# Tuning a nanobody against a STAS domain

The target is a STAS domain-containing protein from Haloechinothrix.

Target sequence: MRPDTIDLSLDHPTQDVAVVTAAGVVDAATVGRLDELLAPRLSCAVSMVVLDVSRVHFLGITAVQSILAASRRMRARGGRFCLVGHPHCVERALRAANFAGQVERYSTVDEALDSHTGMLAGR

Starting nanobody, numbered sequentially rather than by an antibody scheme: EVQLVESGGGLVQTGDSLRLSCAASGSNLNIDVAAWFRQAPGKQRELVARVYNGYSTKYADFAKVRFTISRDTAKQTVYLQMSSLRPEDTAVYYCAVVVDSKWYWGQGTQVTVSS

Here is the predicted structure of the unmutated complex.
Amino acid sequence: MRPDTIDLSLDHPTQDVAVVTAAGVVDAATVGRLDELLAPRLSCAVSMVVLDVSRVHFLGITAVQSILAASRRMRARGGRFCLVGHPHCVERALRAANFAGQVERYSTVDEALDSHTGMLAGR
Amino acid sequence: EVQLVESGGGLVQTGDSLRLSCAASGSNLNIDVAAWFRQAPGKQRELVARVYNGYSTKYADFAKVRFTISRDTAKQTVYLQMSSLRPEDTAVYYCAVVVDSKWYWGQGTQVTVSS
């Protein structure tokens, strides 16, 4: 069994927002760990989940489908799901999966947070 | 409900330092966001600095080097340390916080910087 190639962390910048940061490789072998970390946040505890993929080096098709499913689950309960970051590998995978317009996007976590709290510019 | 009281404003000279304080009142306050805004006569209110609880801090470009936002959670107080003040920093400074997804604002404290 080889070591995990994904690094994950979870932060709560406010009581109402969860930020999951992914780094490394998100593919069929690693996406299960991402799904497990996201699942409690998709159920009830927060009104926004932010997935930061800025340090992802590879994003596989299975992972894209899992991200889309997570977004749909949040929207179905009236919440927000935001994807943060634009690494080339992520942009290529999202384009290949016809992902455009299916999930809310920001360049930085701060921008997503500020849009949620109504700080400066919403959007 | 949350009430905010700013203090520490006043008349100072160019180059001086000033520390603004914002005391939040209420039991068991959980401040998610603390911020300082300012508004000069005839201008729109603008962000000076804000901090998410234990996560990230953002400064406006004019404030990045000269100003520091901080919190004392034990005292439920938000601070803005201002240094190297300039006449263009003259404004009413407002403390603002988010509690339970709602913004609360202080009354403002005047800072006047003479040349």

None of these binders has been made or tested, so every structure and binding effect is a prediction.

## The CDR2 and CDR3 contacts

What happens with K58L and S101H, when the binder's Lys58 forms a salt bridge with target Asp114 and its Ser101 only grazes target Asp16? Predicted affinity decreases, and the starting nanobody remains the working design. The mutant has no reliable pose, but leucine cannot pair with a carboxylate, so the lost charge is a plausible cause.

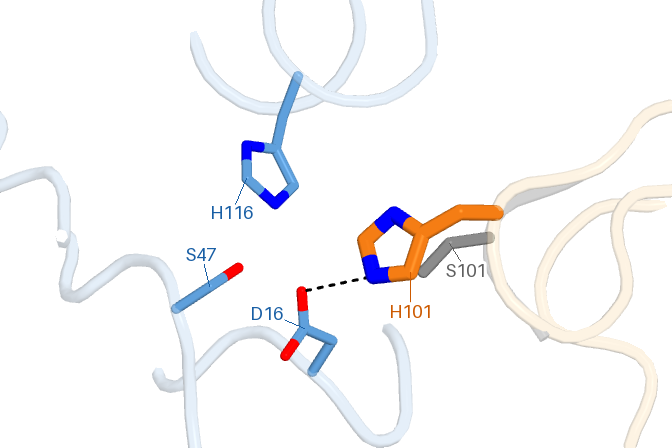
S101H near target Asp16, Ser47 and His116, with the old side chain gray, the new one orange and target residues blue. Dashes in these pictures mark polar contacts in a single prediction; the text goes by what most predictions agree on, which may be fewer bonds.

The binder's Tyr55 lies against target Asp11, Pro13, Val109 and Leu113, while its Trp103 touches target Met119 and hydrogen-bonds to the backbone of Thr117. How do Y55W and W103H fare? Computed binding goes down sharply. Both positions stay aromatic, and without a dependable model of the complex, neither substitution can be singled out.

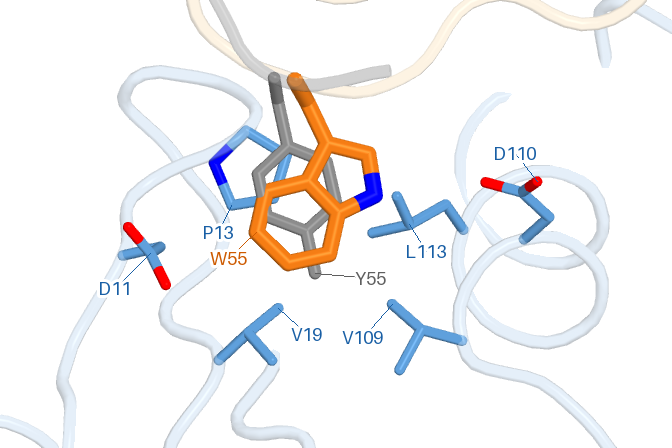
Y55W among target Asp11, Pro13, Val109 and Leu113.

What about Y52T with Y55R, replacing that same tyrosine and a neighbour? The binder's Tyr52 touches target Pro13, Thr14, Leu113 and Thr117, and hydrogen-bonds to Asp114, Thr117 and the backbone of Leu113 and Asp114. This mutant is a far poorer predicted binder, with no clear placement. Removing both rings probably strips away packing that neither short threonine nor flexible arginine restores.

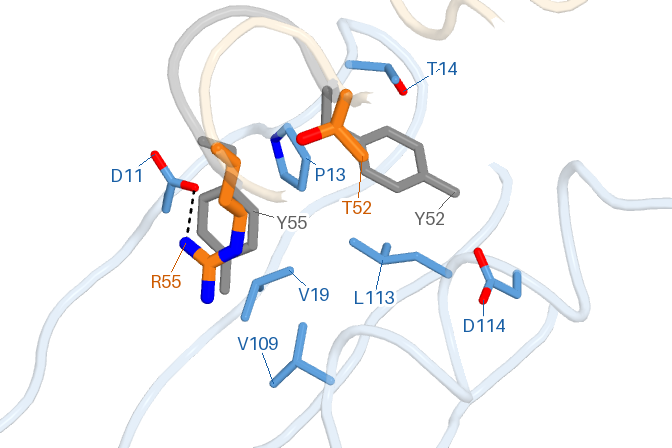
Y52T and Y55R beside target Pro13, Thr14, Leu113 and Asp114.

The binder's Arg50 forms salt bridges with target Asp110 and Asp114 and touches Met119, and its Ser56 hydrogen-bonds to target Asp110. What follows from R50K and S56N? Predicted affinity decreases greatly, and the pose becomes uncertain. Charge and polarity are preserved, which suggests that these aspartates also require a particular reach and hydrogen-bond geometry.

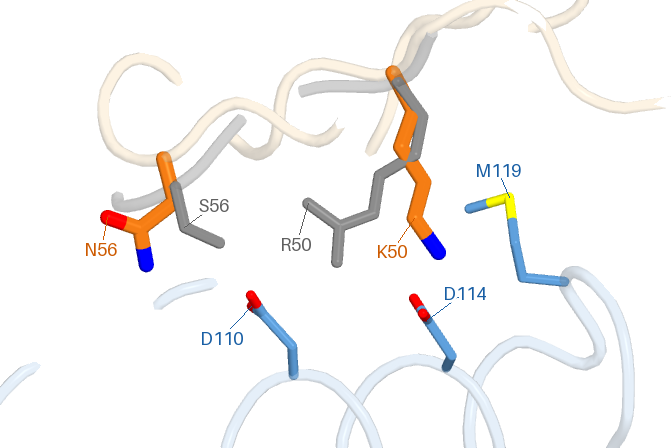
R50K and S56N laid onto the earlier pose, by target Asp110, Asp114 and Met119.

And V98L with W103T? The binder's Val98 has no steady contact, whereas its Trp103 meets target Thr117 and Met119. The modelled interface improves greatly, and this mutant becomes the working design.

Leu98 now brushes target Thr14, Thr117 and Met119. Thr103 gives up the backbone hydrogen bond but still touches target Met119, as the binder's Val33, Ala35 and Phe37 now do. Meanwhile Arg50 leaves that methionine, and Tyr52 stops packing against target Thr117. Removing the bulky indole may let the methionine settle into a hydrophobic hollow on the nanobody, although the two substitutions' effects cannot be separated.

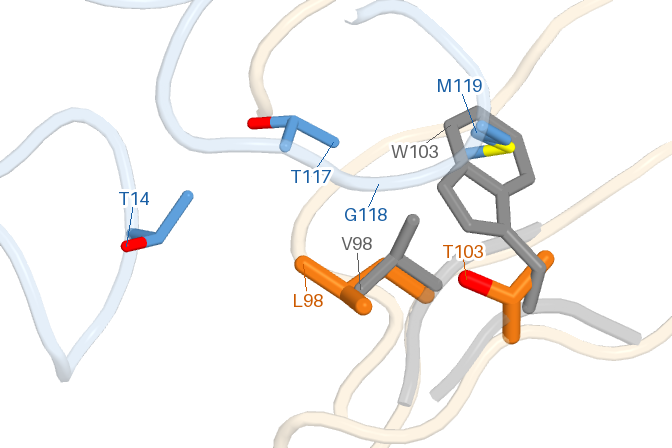
W103T and V98L with target Thr14, Thr117, Gly118 and Met119.

## Along the target's helices

The binder's Arg50 now touches target Leu120 as well as pairing with Asp110 and Asp114, and its Tyr55 still covers the target patch around Pro13 and Val109. Where do R50N and Y55F lead? Computed binding goes down steeply, and no trustworthy pose emerges. Short, neutral asparagine cannot keep the salt bridges, a likely cost, though losing the tyrosine hydroxyl could also matter.

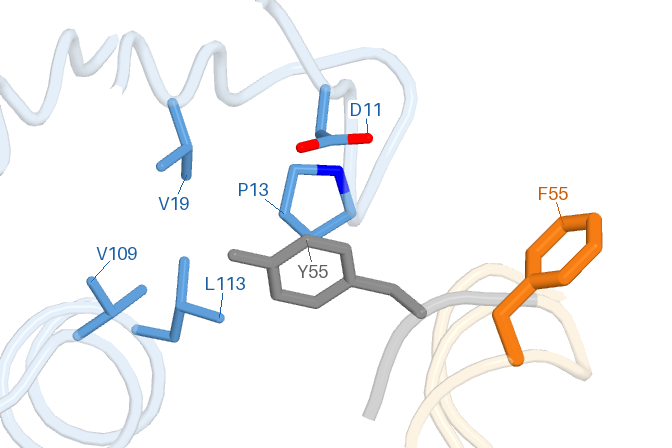
Y55F laid onto the earlier pose, near target Asp11, Pro13, Val109 and Leu113.

Suppose Y55W enlarges the ring on that patch, while S101H replaces the serine skimming target Asp16. Which way does the prediction move? The mutant is a poorer predicted binder. Trp55 keeps the tyrosine's partners and adds target Val19, and His101 rests against target Asp16. These fuller contacts do not explain the decline.

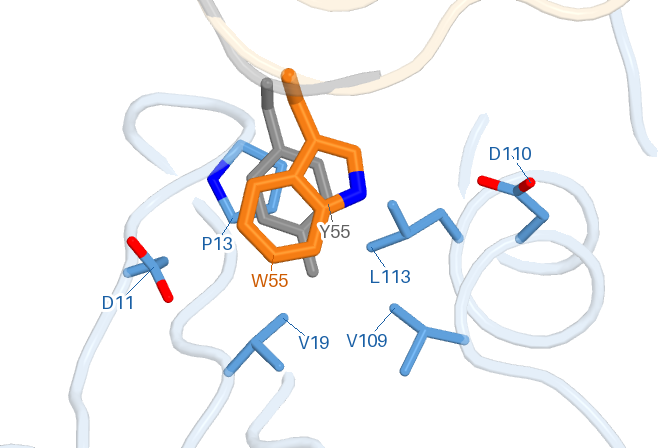
Y55W with target Pro13, Val19, Val109, Asp110 and Leu113.

What if Y55W, on the same patch, comes with K58L, at the lysine paired with target Asp114? Predicted affinity decreases substantially, and the binder cannot be placed reliably. Both mutants carrying Leu58 have lost ground, which points toward the salt bridge without isolating it.

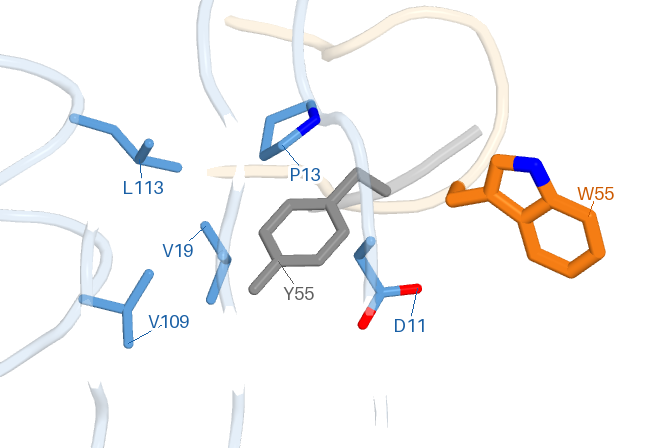
Y55W superimposed on the earlier pose, beside target Asp11, Pro13, Val109 and Leu113.

The binder's Asn53 lightly touches target Pro13, and its Leu98 brushes target Thr14, Thr117 and Met119. How do N53P and L98I turn out? The modelled interface deteriorates badly, leaving no settled pose. Proline restricts the backbone and isoleucine branches close to it, so either may disturb the shape of its loop.

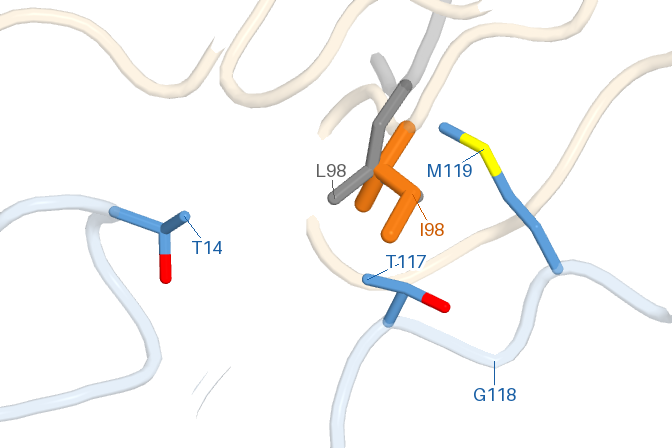
L98I near target Thr14, Thr117, Gly118 and Met119.

What do aromatic rings do in CDR3, with V97F at a valine grazing target Met119 and L98Y at the leucine beside it? Computed binding goes down. Phe97 still only grazes the methionine, Tyr98 leans on target Thr117, and the binder's Tyr52 loses a contact with target Leu120. The added bulk may shift the nanobody out of its earlier fit.

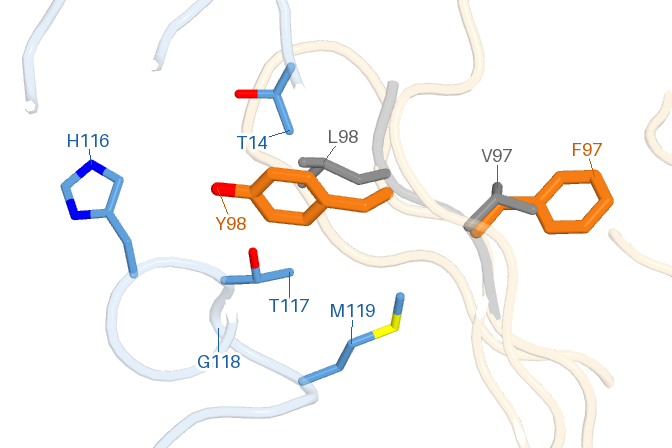
L98Y and V97F beside target Thr14, His116, Thr117 and Met119.

The binder's Tyr52 hydrogen-bonds to target Leu113, Asp114 and Thr117, and its Tyr55 covers the patch around target Val109. What comes of Y52W with Y55P? The result is a much poorer predicted binder whose pose is unresolved. Tryptophan probably cannot reproduce the hydrogen bonds of Tyr52, and proline both removes an aromatic face and constrains the loop.

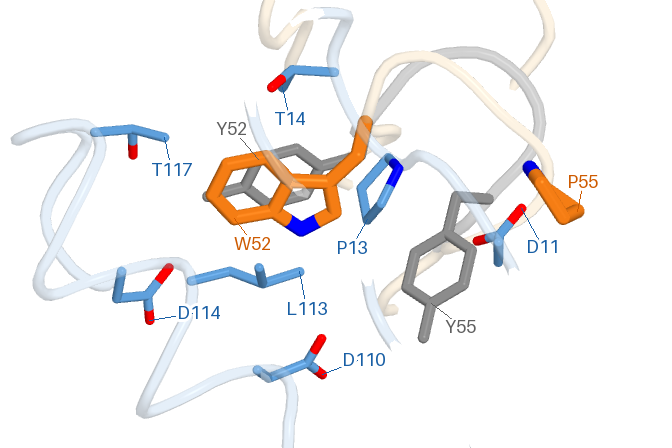
Y52W and Y55P among target Pro13, Leu113, Asp114 and Thr117.

## Around the target loop from Pro13 to Asp16

In CDR1, Asn30 just reaches target Gln15, while the binder's Asp32 touches target Thr14 and hydrogen-bonds to the Gln15 backbone. How does the design respond to N30H and D32Q? There is a large decrease in predicted affinity, with no dependable pose. A bond to backbone demands precise spacing, which the longer glutamine may miss, though histidine could contribute too.

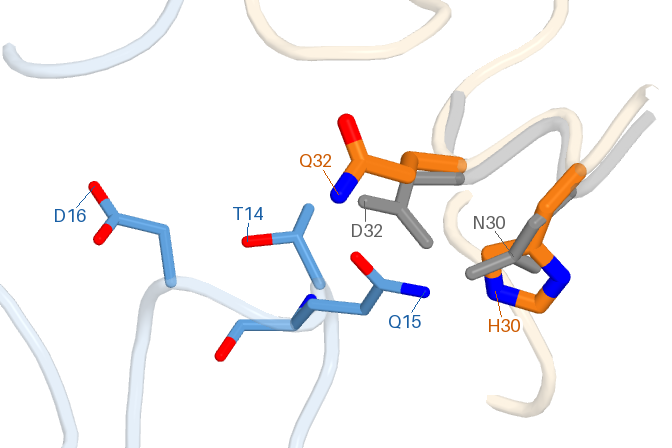
D32Q and N30H facing target Thr14, Gln15 and Asp16.

Y52I replaces the tyrosine bonded to target Leu113, Asp114 and Thr117, and S101R replaces the serine at the edge of target Asp16. What is the net effect? The modelled interface deteriorates severely. Arg101 gains a salt bridge with target Asp16, but Ile52 retains only packing against target Pro13 and Leu113. A peripheral charge pair apparently cannot repay the lost hydrogen-bond network.

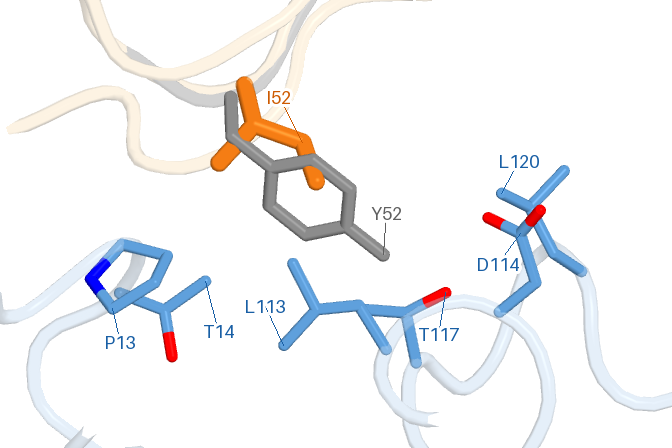
Y52I with target Pro13, Leu113, Asp114 and Thr117.

What about two asparagines, D32N where the binder meets target Thr14 and the Gln15 backbone, and S56N where it bonds to target Asp110? Computed binding goes down a long way, and the placement is uncertain. Asparagine matches aspartate in size, so charge may matter at position 32. Alternatively, position 56 may need serine's compactness, since both mutants with Asn56 fare badly.

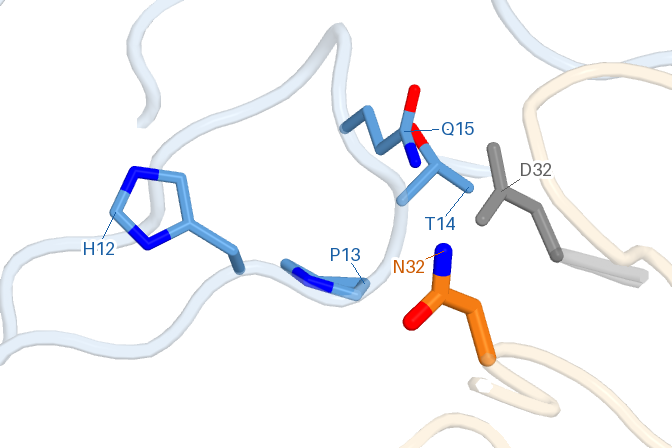
D32N beside target His12, Pro13, Thr14 and Gln15.

The binder's Asn30 skims target Gln15, and its Thr103 sits against target Met119. What happens when N30M and T103V make both nonpolar? This is a far poorer predicted binder, lacking a reliable pose. Valine is nearly threonine's shape, so a lost polar group at either site may be responsible, but the earlier contacts offer little explanation.

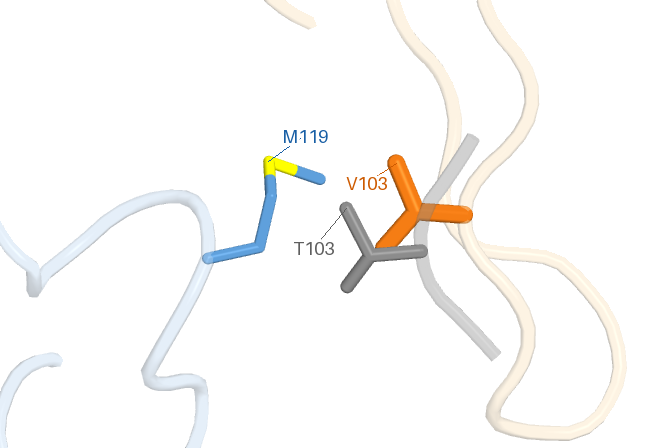
T103V next to target Met119.

How about D32L and D100L, at binder aspartates that both hydrogen-bond to target Gln15, the former through the target's backbone? Predicted affinity decreases sharply, and no clear binding arrangement remains. Leucine side chains cannot make hydrogen bonds, so this polar target loop is probably left without suitable partners.

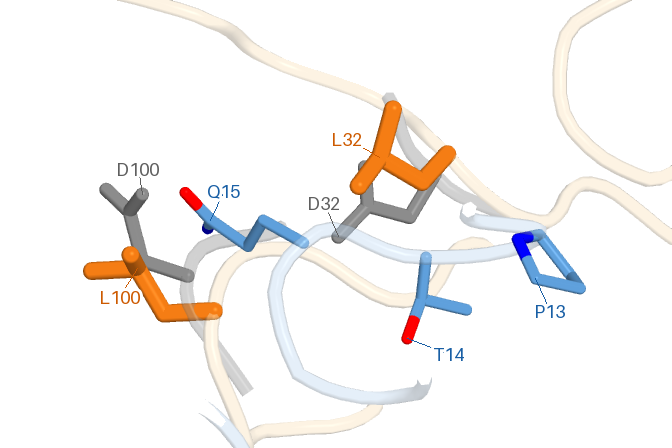
D32L and D100L laid onto the earlier pose, near target Pro13, Thr14 and Gln15.

The binder's Asn53 grazes target Pro13, and its Tyr55 lies over target Asp11, Pro13, Val109 and Leu113. What do N53F and Y55W bring? Computed binding goes up, and the mutant becomes the working design.

Trp55 keeps that packing and adds a hydrogen bond to target Asp110, while Phe53 still only grazes target Pro13. The binder's Leu47 loses contact with target Leu120, and its Tyr52 with target Pro13. The new bond may help, but Y55W also appears in three poorer mutants, so any benefit seems to depend on the accompanying substitution.

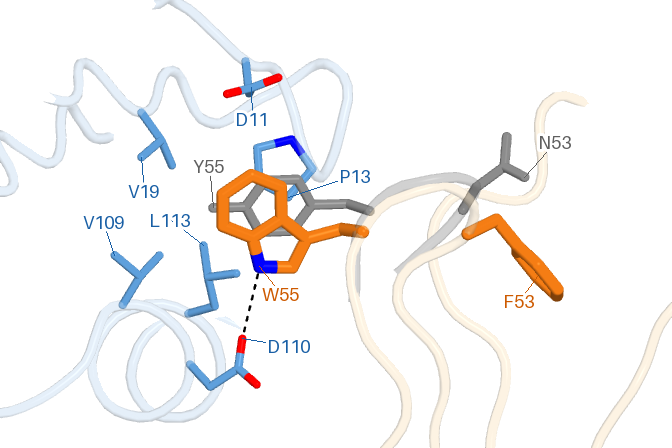
Y55W and N53F with target Asp11, Pro13, Val109, Asp110 and Leu113.

## The interface as a whole

The best design carries N53F, Y55W, V98L and W103T, and is a far better predicted binder than the starting nanobody, with a confidently modelled interface.

Final sequence: EVQLVESGGGLVQTGDSLRLSCAASGSNLNIDVAAWFRQAPGKQRELVARVYFGWSTKYADFAKVRFTISRDTAKQTVYLQMSSLRPEDTAVYYCAVLVDSKTYWGQGTQVTVSS

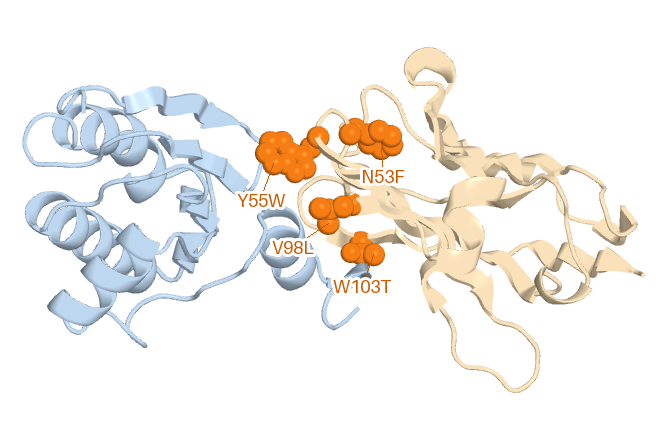
The final complex, with the target pale blue, the binder pale orange and side chains that differ from the start as orange spheres.

What, then, does this target want? The predictions favor a CDR2 that meets target Asp110 and Asp114 with positively charged Arg50 and Lys58, compact Ser56 and the hydrogen-bonding ring of Tyr52. They favor an aromatic residue at binder position 55 over target Pro13, Val109 and Leu113, at best tryptophan together with Phe53. Target Met119 is best accommodated with Leu98 and the small Thr103 in the binder, where it also rests against the nanobody's Val33, Ala35 and Trp105. Target Gln15 calls for polar partners, supplied by the binder's Asn30, Asp32 and Asp100.

Because every substitution comes in a pair, these individual preferences are inferences. Still, the predictions argue against removing the salt bridges, replacing Tyr52, putting proline at binder position 53 or 55, or crowding positions 97 and 98 with rings. Neither a conservative substitution nor an extra contact guarantees that predicted affinity holds.